# Reshaping a nanobody against DinB

The target is damage-inducible protein DinB from Alphaproteobacteria, or possibly one domain of it. The site is an almost entirely helical surface that mixes hydrophobic and charged side chains. The binder is a nanobody of 118 residues.

Target sequence: MTDMTRMMTHYMAWANRVMMNSVAKLPEAEISKPRQALFGTIAHTFNHILVIEDIFRAHLEGRKHGYTARNTKASPPFAEVRERLGAMDLYYVDLAERLSVEELNETVHFEFVGGGAGAMTRQEILLHLVNHATYHRGFVSDMLFQIPFSADANDLTVFLRDAWPALKH

Starting nanobody: QVQLVQSGGGLVQAGGSLRLSCAASVRIFRLYSIGWYRQAPGKQRELVADIFYGGYTDYADSGKGRFTISRDNAKNTVYLQMNRLKPEDTAVYYCHAILVRRGLREAWGQGTQVTVSS

This is the structural model for those sequences.
Amino acid sequence: MTDMTRMMTHYMAWANRVMMNSVAKLPEAEISKPRQALFGTIAHTFNHILVIEDIFRAHLEGRKHGYTARNTKASPPFAEVRERLGAMDLYYVDLAERLSVEELNETVHFEFVGGGAGAMTRQEILLHLVNHATYHRGFVSDMLFQIPFSADANDLTVFLRDAWPALKH
Amino acid sequence: QVQLVQSGGGLVQAGGSLRLSCAASVRIFRLYSIGWYRQAPGKQRELVADIFYGGYTDYADSGKGRFTISRDNAKNTVYLQMNRLKPEDTAVYYCHAILVRRGLREAWGQGTQVTVSS
């Protein structure tokens, strides 16, 4: 249980960084180009991942955040998003390395953006973030295909082959 | 506690090459990241090159195509090969590592001066 949550949290950090490193090879104009996509641009899609991670960090820390919507109107420049998401992912990896089984199973109470009570275990929050980031990286992959451009492979099985064995033990 | 011991550096003419070394006190393949930053006088410390777990590399634009980061797991050492050096590469170069096992630990090497004369 703890090892699986730890593994998946490391996967999130690794996959985000692998894809963002590939994206950084593109001209800035491509990264910020409006497209027929859920969040309009590659940069904004990564910023949405960051916003959700930042919201749940506030919930995990028992503090309020300043977000009034989960879908922001604008995105910072990609270089800023990349730096902040890298730091946020490191926070979650550190958290997953420190939490006990008992702490993972403890319920966090919070308010959803837009209202309504939430109650989720820390483990459920971490797995949500992993799942959410993977979901939105899929949209980035589709936008990259349209350029065309291929990011380095970042599927879970690639992580389990290339990175996880060194971290597992 | 991660300890990083740097070697290499020095004075070189423009167009020359240097290789920096950084030996770690822990197995480098277990690190979240290990790499190199540099700081010129009056400037902020900036990334030069980094190895992320899984062996993936990241390069800053300033050294891309001229600098190569590599690692030797048996010697527990990371290297920065710097070719076609320019005067603007003059800086103190720092090895940097992050370990996240049972909590985050960050370490910096002592710094190595690289001076490129025109």

Residues are numbered sequentially along each chain, without an antibody numbering scheme. All structures and binding outcomes here are computed, and none has been measured. Each mutant is compared with the template, meaning the best design so far.

## 1. R30S

Introducing R30S into CDR1 leaves predicted affinity about the same. Arginine and serine both only graze the target's A166 and L167, so the long, charged side chain seems to add little. The binder's F52 and D58 lose their packing against target W14 and N21, respectively, at no evident cost. The starting design remains the template.

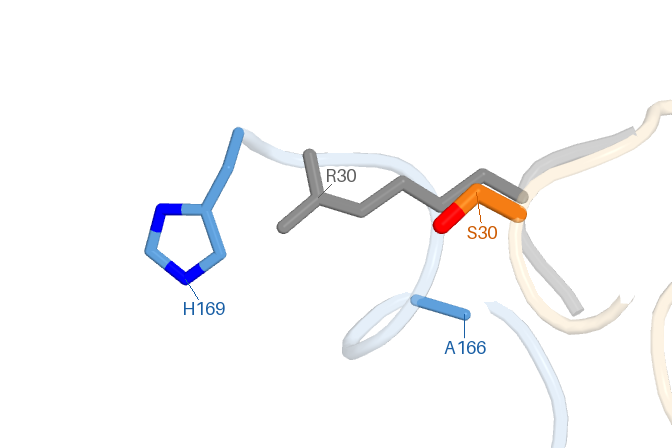
R30S near target A166 and H169, with the old side chain gray, the new one orange and target residues blue. Only one of the repeated predictions is pictured each time, with dashes for its possible hydrogen bonds; the text goes by what most predictions agree on, which may be fewer bonds.

## 2. F52L and V100D

If F52L and V100D are applied, predicted binding drops sharply, and no reliable complex emerges. In the template, F52 in CDR2 rests on the target's W14 and R17, while V100 in CDR3 meets its V93. Leucine gives up a flat ring, and aspartate puts a charge where a hydrophobic contact was. Either could be responsible, and neither is kept.

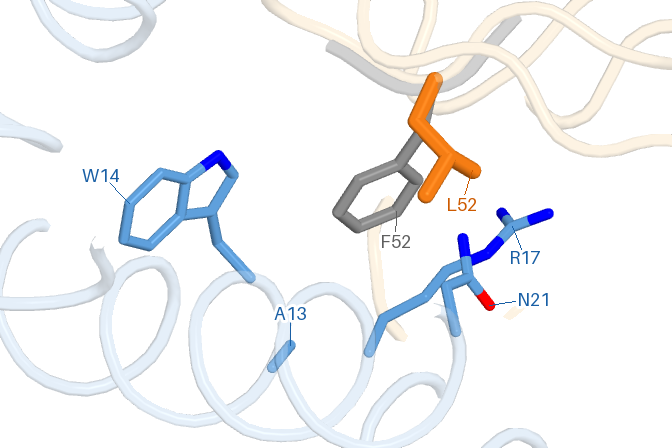
F52L laid onto the template's pose, with target A13, W14, R17 and N21.

## 3. G103W

With G103W installed, the nanobody is predicted to be a roughly equivalent binder. The CDR3 glycine skims the target's D94, E97 and R98, whereas tryptophan settles against R98. Binder Y53 trades packing on target F159 for H10, and binder V100 reaches target E97. The added contacts bring no clear benefit, so glycine stays.

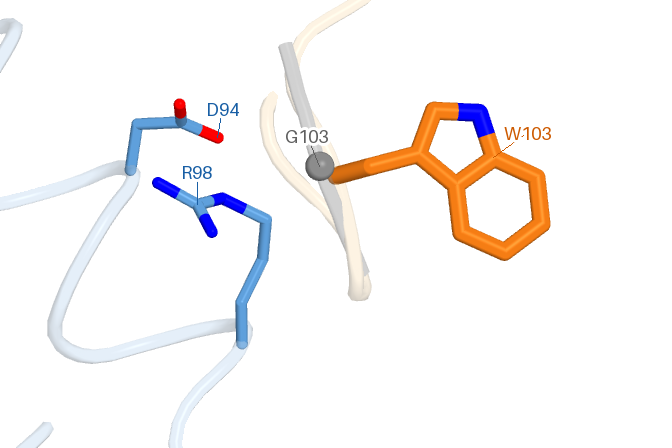
G103W beside target D94 and R98.

## 4. F52R and Y53T

Introducing F52R and Y53T greatly lowers predicted affinity, leaving the binding mode unresolved. In the template, Y53 in CDR2 hydrogen-bonds to the backbone of target H10 and lies against W14, F159, A163 and L167. Threonine is probably too short to cover that patch, and arginine at 52 would bring a positive charge toward the target's R17. The pair is discarded, its two effects unseparated.

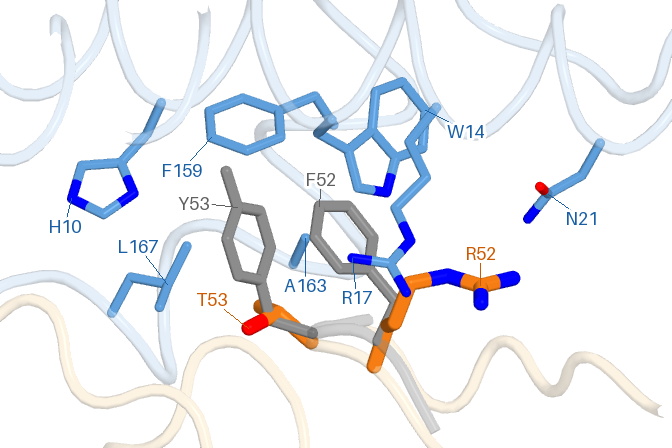
Y53T and F52R with target H10, W14, R17, N21, F159, A163 and L167.

## 5. F29L and R102G

If F29L and R102G are applied, predicted binding goes up. In CDR1, phenylalanine packs against target A166, while leucine only brushes A166 and L167. In CDR3, residue 102 hydrogen-bonds to target E97 through its backbone, which glycine does too, so the arginine side chain looks dispensable. Binder Y53 and R101 lose hydrogen bonds to the backbone of target H10 and H169, respectively. The contacts do not explain the gain, but both replacements enter the template.

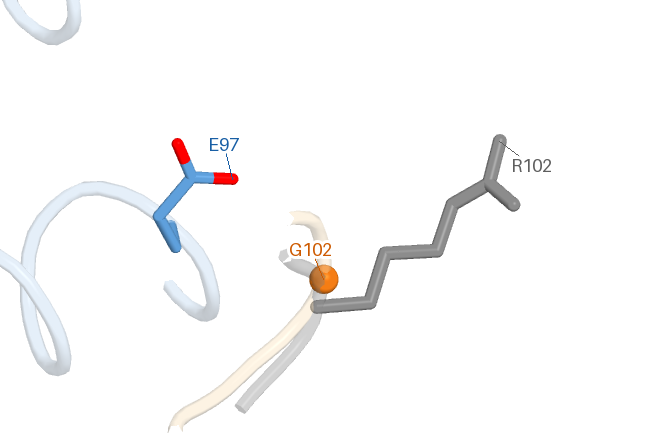
R102G beside target E97.

## 6. L29M and R101F

With L29M and R101F installed, the nanobody is predicted to be an inferior binder. Methionine restores packing on target A166. In CDR3, R101 forms a salt bridge with target E97, despite sitting near the like-charged R6. Phenylalanine spreads over the target's R6, H10, E97, W164 and L167 but cannot pair charges. Binder Y32 and I98 also slip off target V93 and L90, respectively. These losses may outweigh the new packing, and the template stands.

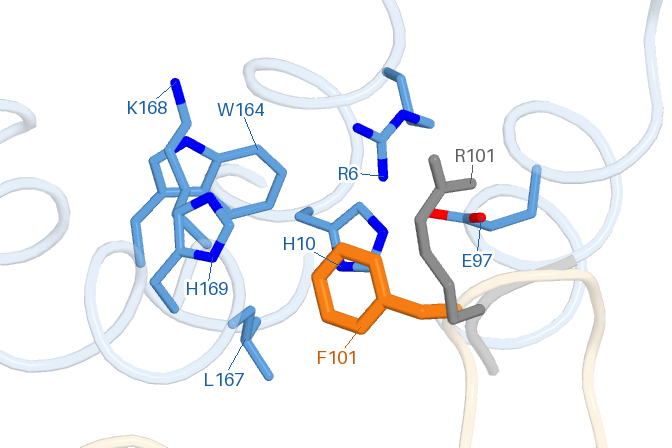
R101F among target R6, H10, E97, W164, L167, K168 and H169.

## 7. L99A

Introducing L99A leaves predicted affinity essentially unchanged. Neither side chain at this CDR3 position touches the target consistently, which probably explains why trimming it is tolerated, although binder Y32 loses its contact with target V93. Leucine stays.

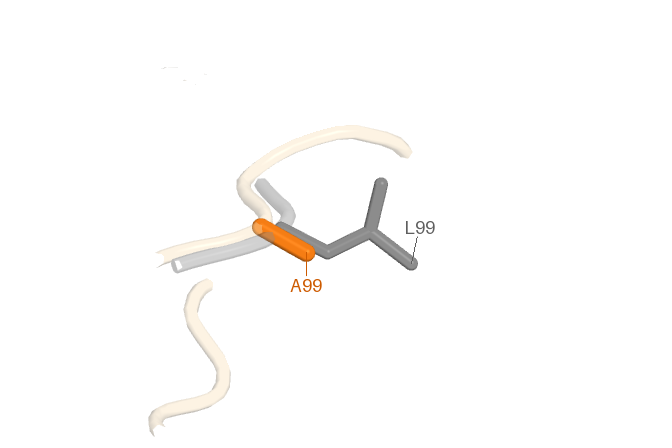
L99A, with no target residue close enough to be drawn.

## 8. Y32L and D58T

If Y32L and D58T are applied, predicted binding stays about flat. Y32 in CDR1 packs on target L90 and V93, which leucine hardly reaches. D58 in CDR2 forms salt bridges with target R17 and R82, and threonine substitutes hydrogen bonds to R17 and N21.

Binder Y56 leaves target W14, packs on N21, and hydrogen-bonds to D152 and the V18 backbone. These polar contacts may offset the losses. Neither replacement is carried forward.

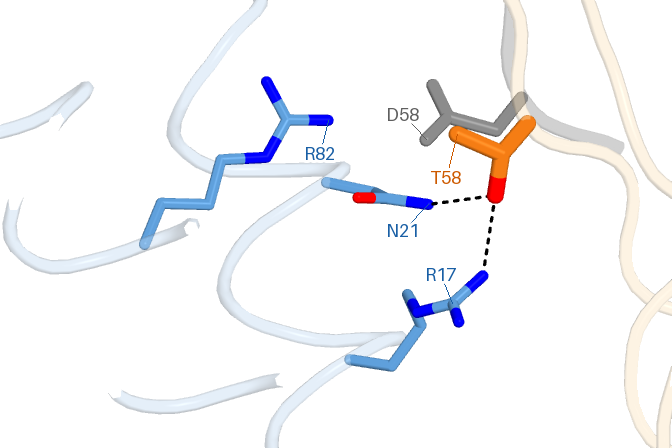
D58T with target R17, N21 and R82.

## 9. L31V and Y56R

With L31V and Y56R installed, the nanobody is predicted to be a much poorer binder, with no dependable placement on the target. L31 in CDR1 only brushes target L167, while Y56 in CDR2 lies against W14, V18 and D152. Swapping that ring for a flexible, charged chain is the likelier cause, though the valine could also disturb its loop. Both are dropped.

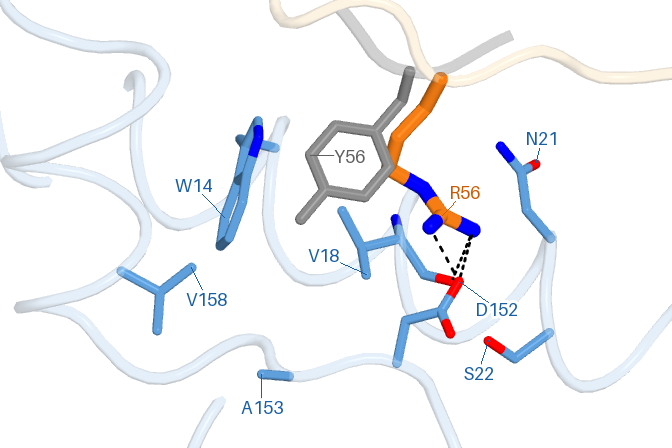
Y56R with target W14, V18, N21, S22, D152, A153 and V158.

## 10. D50Q and G103Y

Introducing D50Q and G103Y cuts predicted affinity steeply and yields no convincing complex. D50 in CDR2 forms a salt bridge with target R17, which neutral glutamine cannot reproduce. Tyrosine adds bulk where glycine skims the target's D94, E97 and R98. This pair cannot show which change matters, and the template is unchanged.

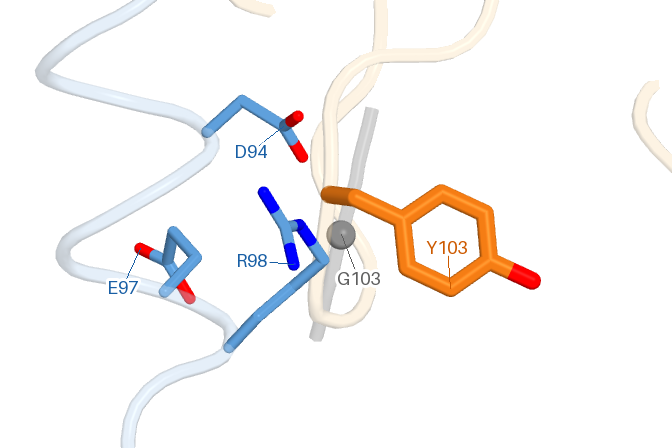
G103Y laid onto the template's pose, with target D94, E97 and R98.

## 11. L29G and Y53H

If L29G and Y53H are applied, predicted binding falls a long way, and the nanobody finds no trustworthy position. L29 has little contact to lose, though glycine might loosen CDR1. Y53 hydrogen-bonds to target H10 and covers W14, F159, A163 and L167, and the smaller, more polar histidine may fill that space poorly. Neither is kept.

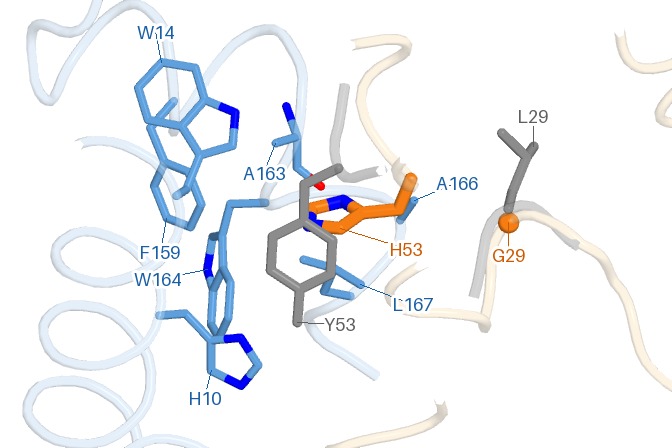
Y53H and L29G laid onto the template's pose, with target H10, W14, F159, A163, W164, A166 and L167.

## 12. L29P and G54P

With L29P and G54P installed, the nanobody is predicted to be a superior binder. Proline at 29 grazes target A166 and L167, as leucine does. In CDR2, G54 skirts target D162 and A163, whereas proline packs against A166 and may stiffen the loop.

Binder Y53 regains its hydrogen bond to the target's H10 backbone while losing one to W14, and binder G102 loses its bond to target E97. The new packing could explain the gain, but the prolines are untested separately. Both join the template.

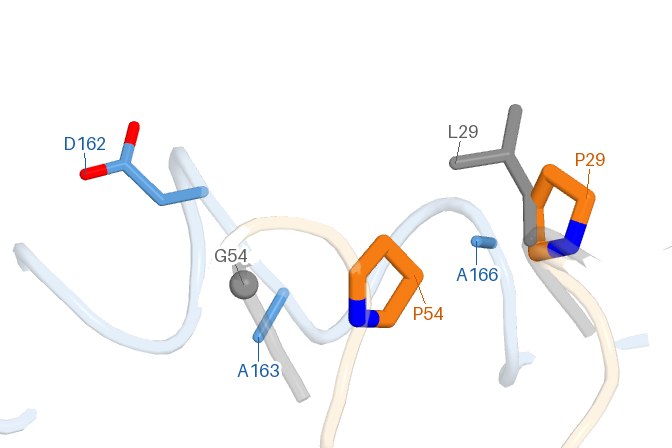
G54P and L29P with target D162, A163 and A166.

## 13. P29S

Introducing P29S raises predicted affinity. Proline lightly touches target A166 and L167, and serine only A166, so extra packing is not the explanation. Over in CDR3, binder G102 recovers its backbone hydrogen bond to target E97. Serine may let the loops settle more comfortably, though the link is indirect. This mutant becomes the template.

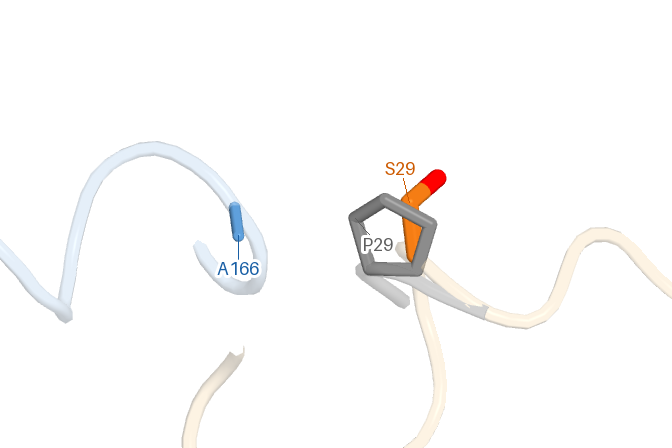
P29S beside target A166.

## 14. Y56M and G102R

If Y56M and G102R are applied, predicted binding goes down substantially. Tyrosine packs on target W14 and V18, while methionine keeps V18 and reaches D152 but leaves W14. Binder Y53 also loses packing on target H10 and F159, along with its bond to the H10 backbone. Arginine at 102 retains the backbone bond to target E97. A loosened CDR2 is a plausible cause, though the arginine may contribute. Both are set aside.

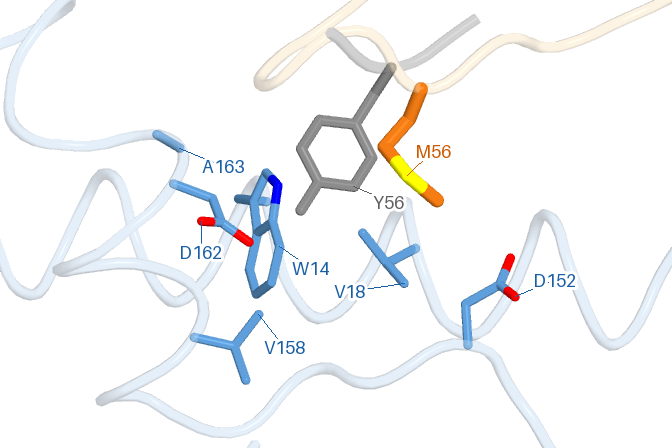
Y56M with target W14, V18, D152, V158, D162 and A163.

## 15. G103Y

With G103Y installed, the nanobody is predicted to be a far weaker binder. Tyrosine packs on target R98, which glycine only skims, but binder R101 loses its salt bridge to target E97 and its contact with R6.

Bulk alone is a poor explanation, since tryptophan is tolerated here in the starting design. The ring may instead displace CDR3 in this template, which has glycine at 102. The replacement could also account for the result of mutant 10, leaving the role of D50Q open. Glycine stays.

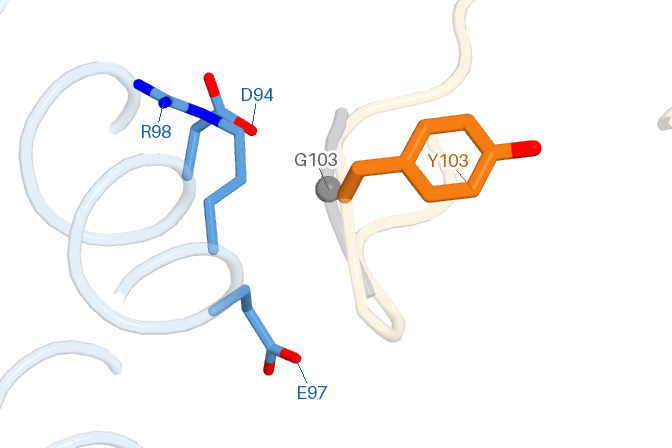
G103Y with target D94, E97 and R98.

## 16. Y53Q and I98F

Introducing Y53Q and I98F lowers predicted affinity. Glutamine touches target A163, A166 and L167 and makes a backbone hydrogen bond to W14, but gives up tyrosine's bonds to H10 and its packing on H10, W14 and F159. In CDR3, phenylalanine meets target L90 just as isoleucine does. Binder P54 shifts from target A166 to D162, and binder Y56 from W14 to D152. Losing the tyrosine ring seems the likelier cause, and neither replacement is kept.

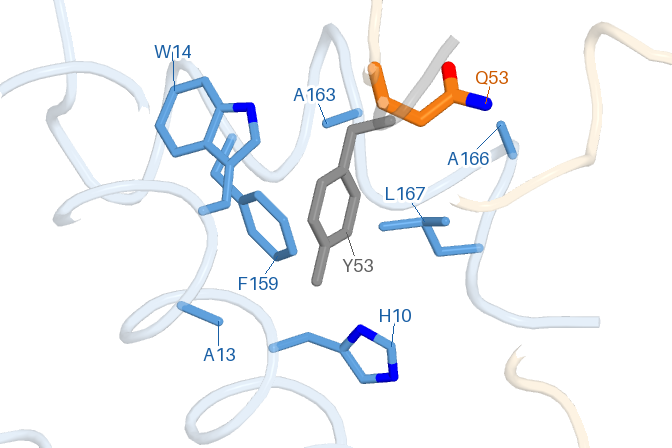
Y53Q with target H10, A13, W14, F159, A163, A166 and L167.

## What the target wants from a binder

The best design is mutant 13, which differs from the start by F29S, G54P and R102G. It is predicted to bind far better than the starting nanobody, with a confidently modelled interface.

Final nanobody: QVQLVQSGGGLVQAGGSLRLSCAASVRISRLYSIGWYRQAPGKQRELVADIFYPGYTDYADSGKGRFTISRDNAKNTVYLQMNRLKPEDTAVYYCHAILVRGGLREAWGQGTQVTVSS

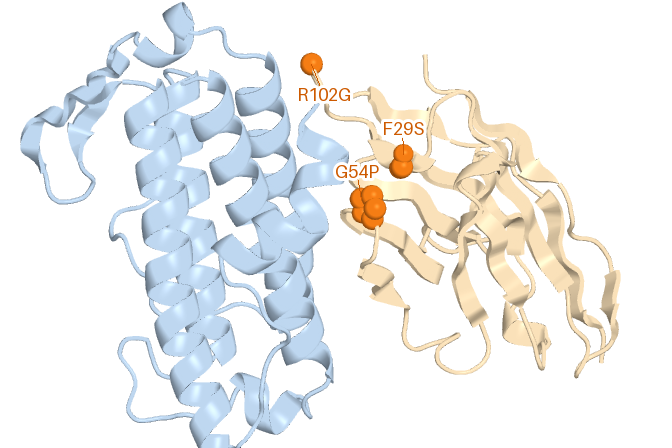
The final complex, with the target pale blue, the binder pale orange and side chains that differ from the start as orange spheres.

The predictions favor an aromatic CDR2. Binder Y53 covers the target's H10, W14, F159, A163 and L167 and hydrogen-bonds to H10, while F52 and Y56 share W14, R17 and V18. Every mutant that replaces one of these rings fares worse, although each carries a second replacement. Beside them, a compact proline at 54 fits against target A166.

The modelled interface also pairs charges. Binder D50 and D58 face target R17, D58 reaches R82, and binder R101 meets target E97. The acid at 58 looks negotiable, since threonine is tolerated alongside Y32L. Binder Y32, I98, V100 and L104 supply hydrophobic surface over target L90 and V93, and the backbones of G102 and L104 bond to target E97 and D94, respectively.

At the edges, the predictions favor serine at binder position 29 and glycines at 102 and 103, while positions 30 and 99 tolerate smaller side chains. They argue against trading away the CDR2 rings, and against adding aromatic packing in CDR3 at the expense of the salt bridge to target E97.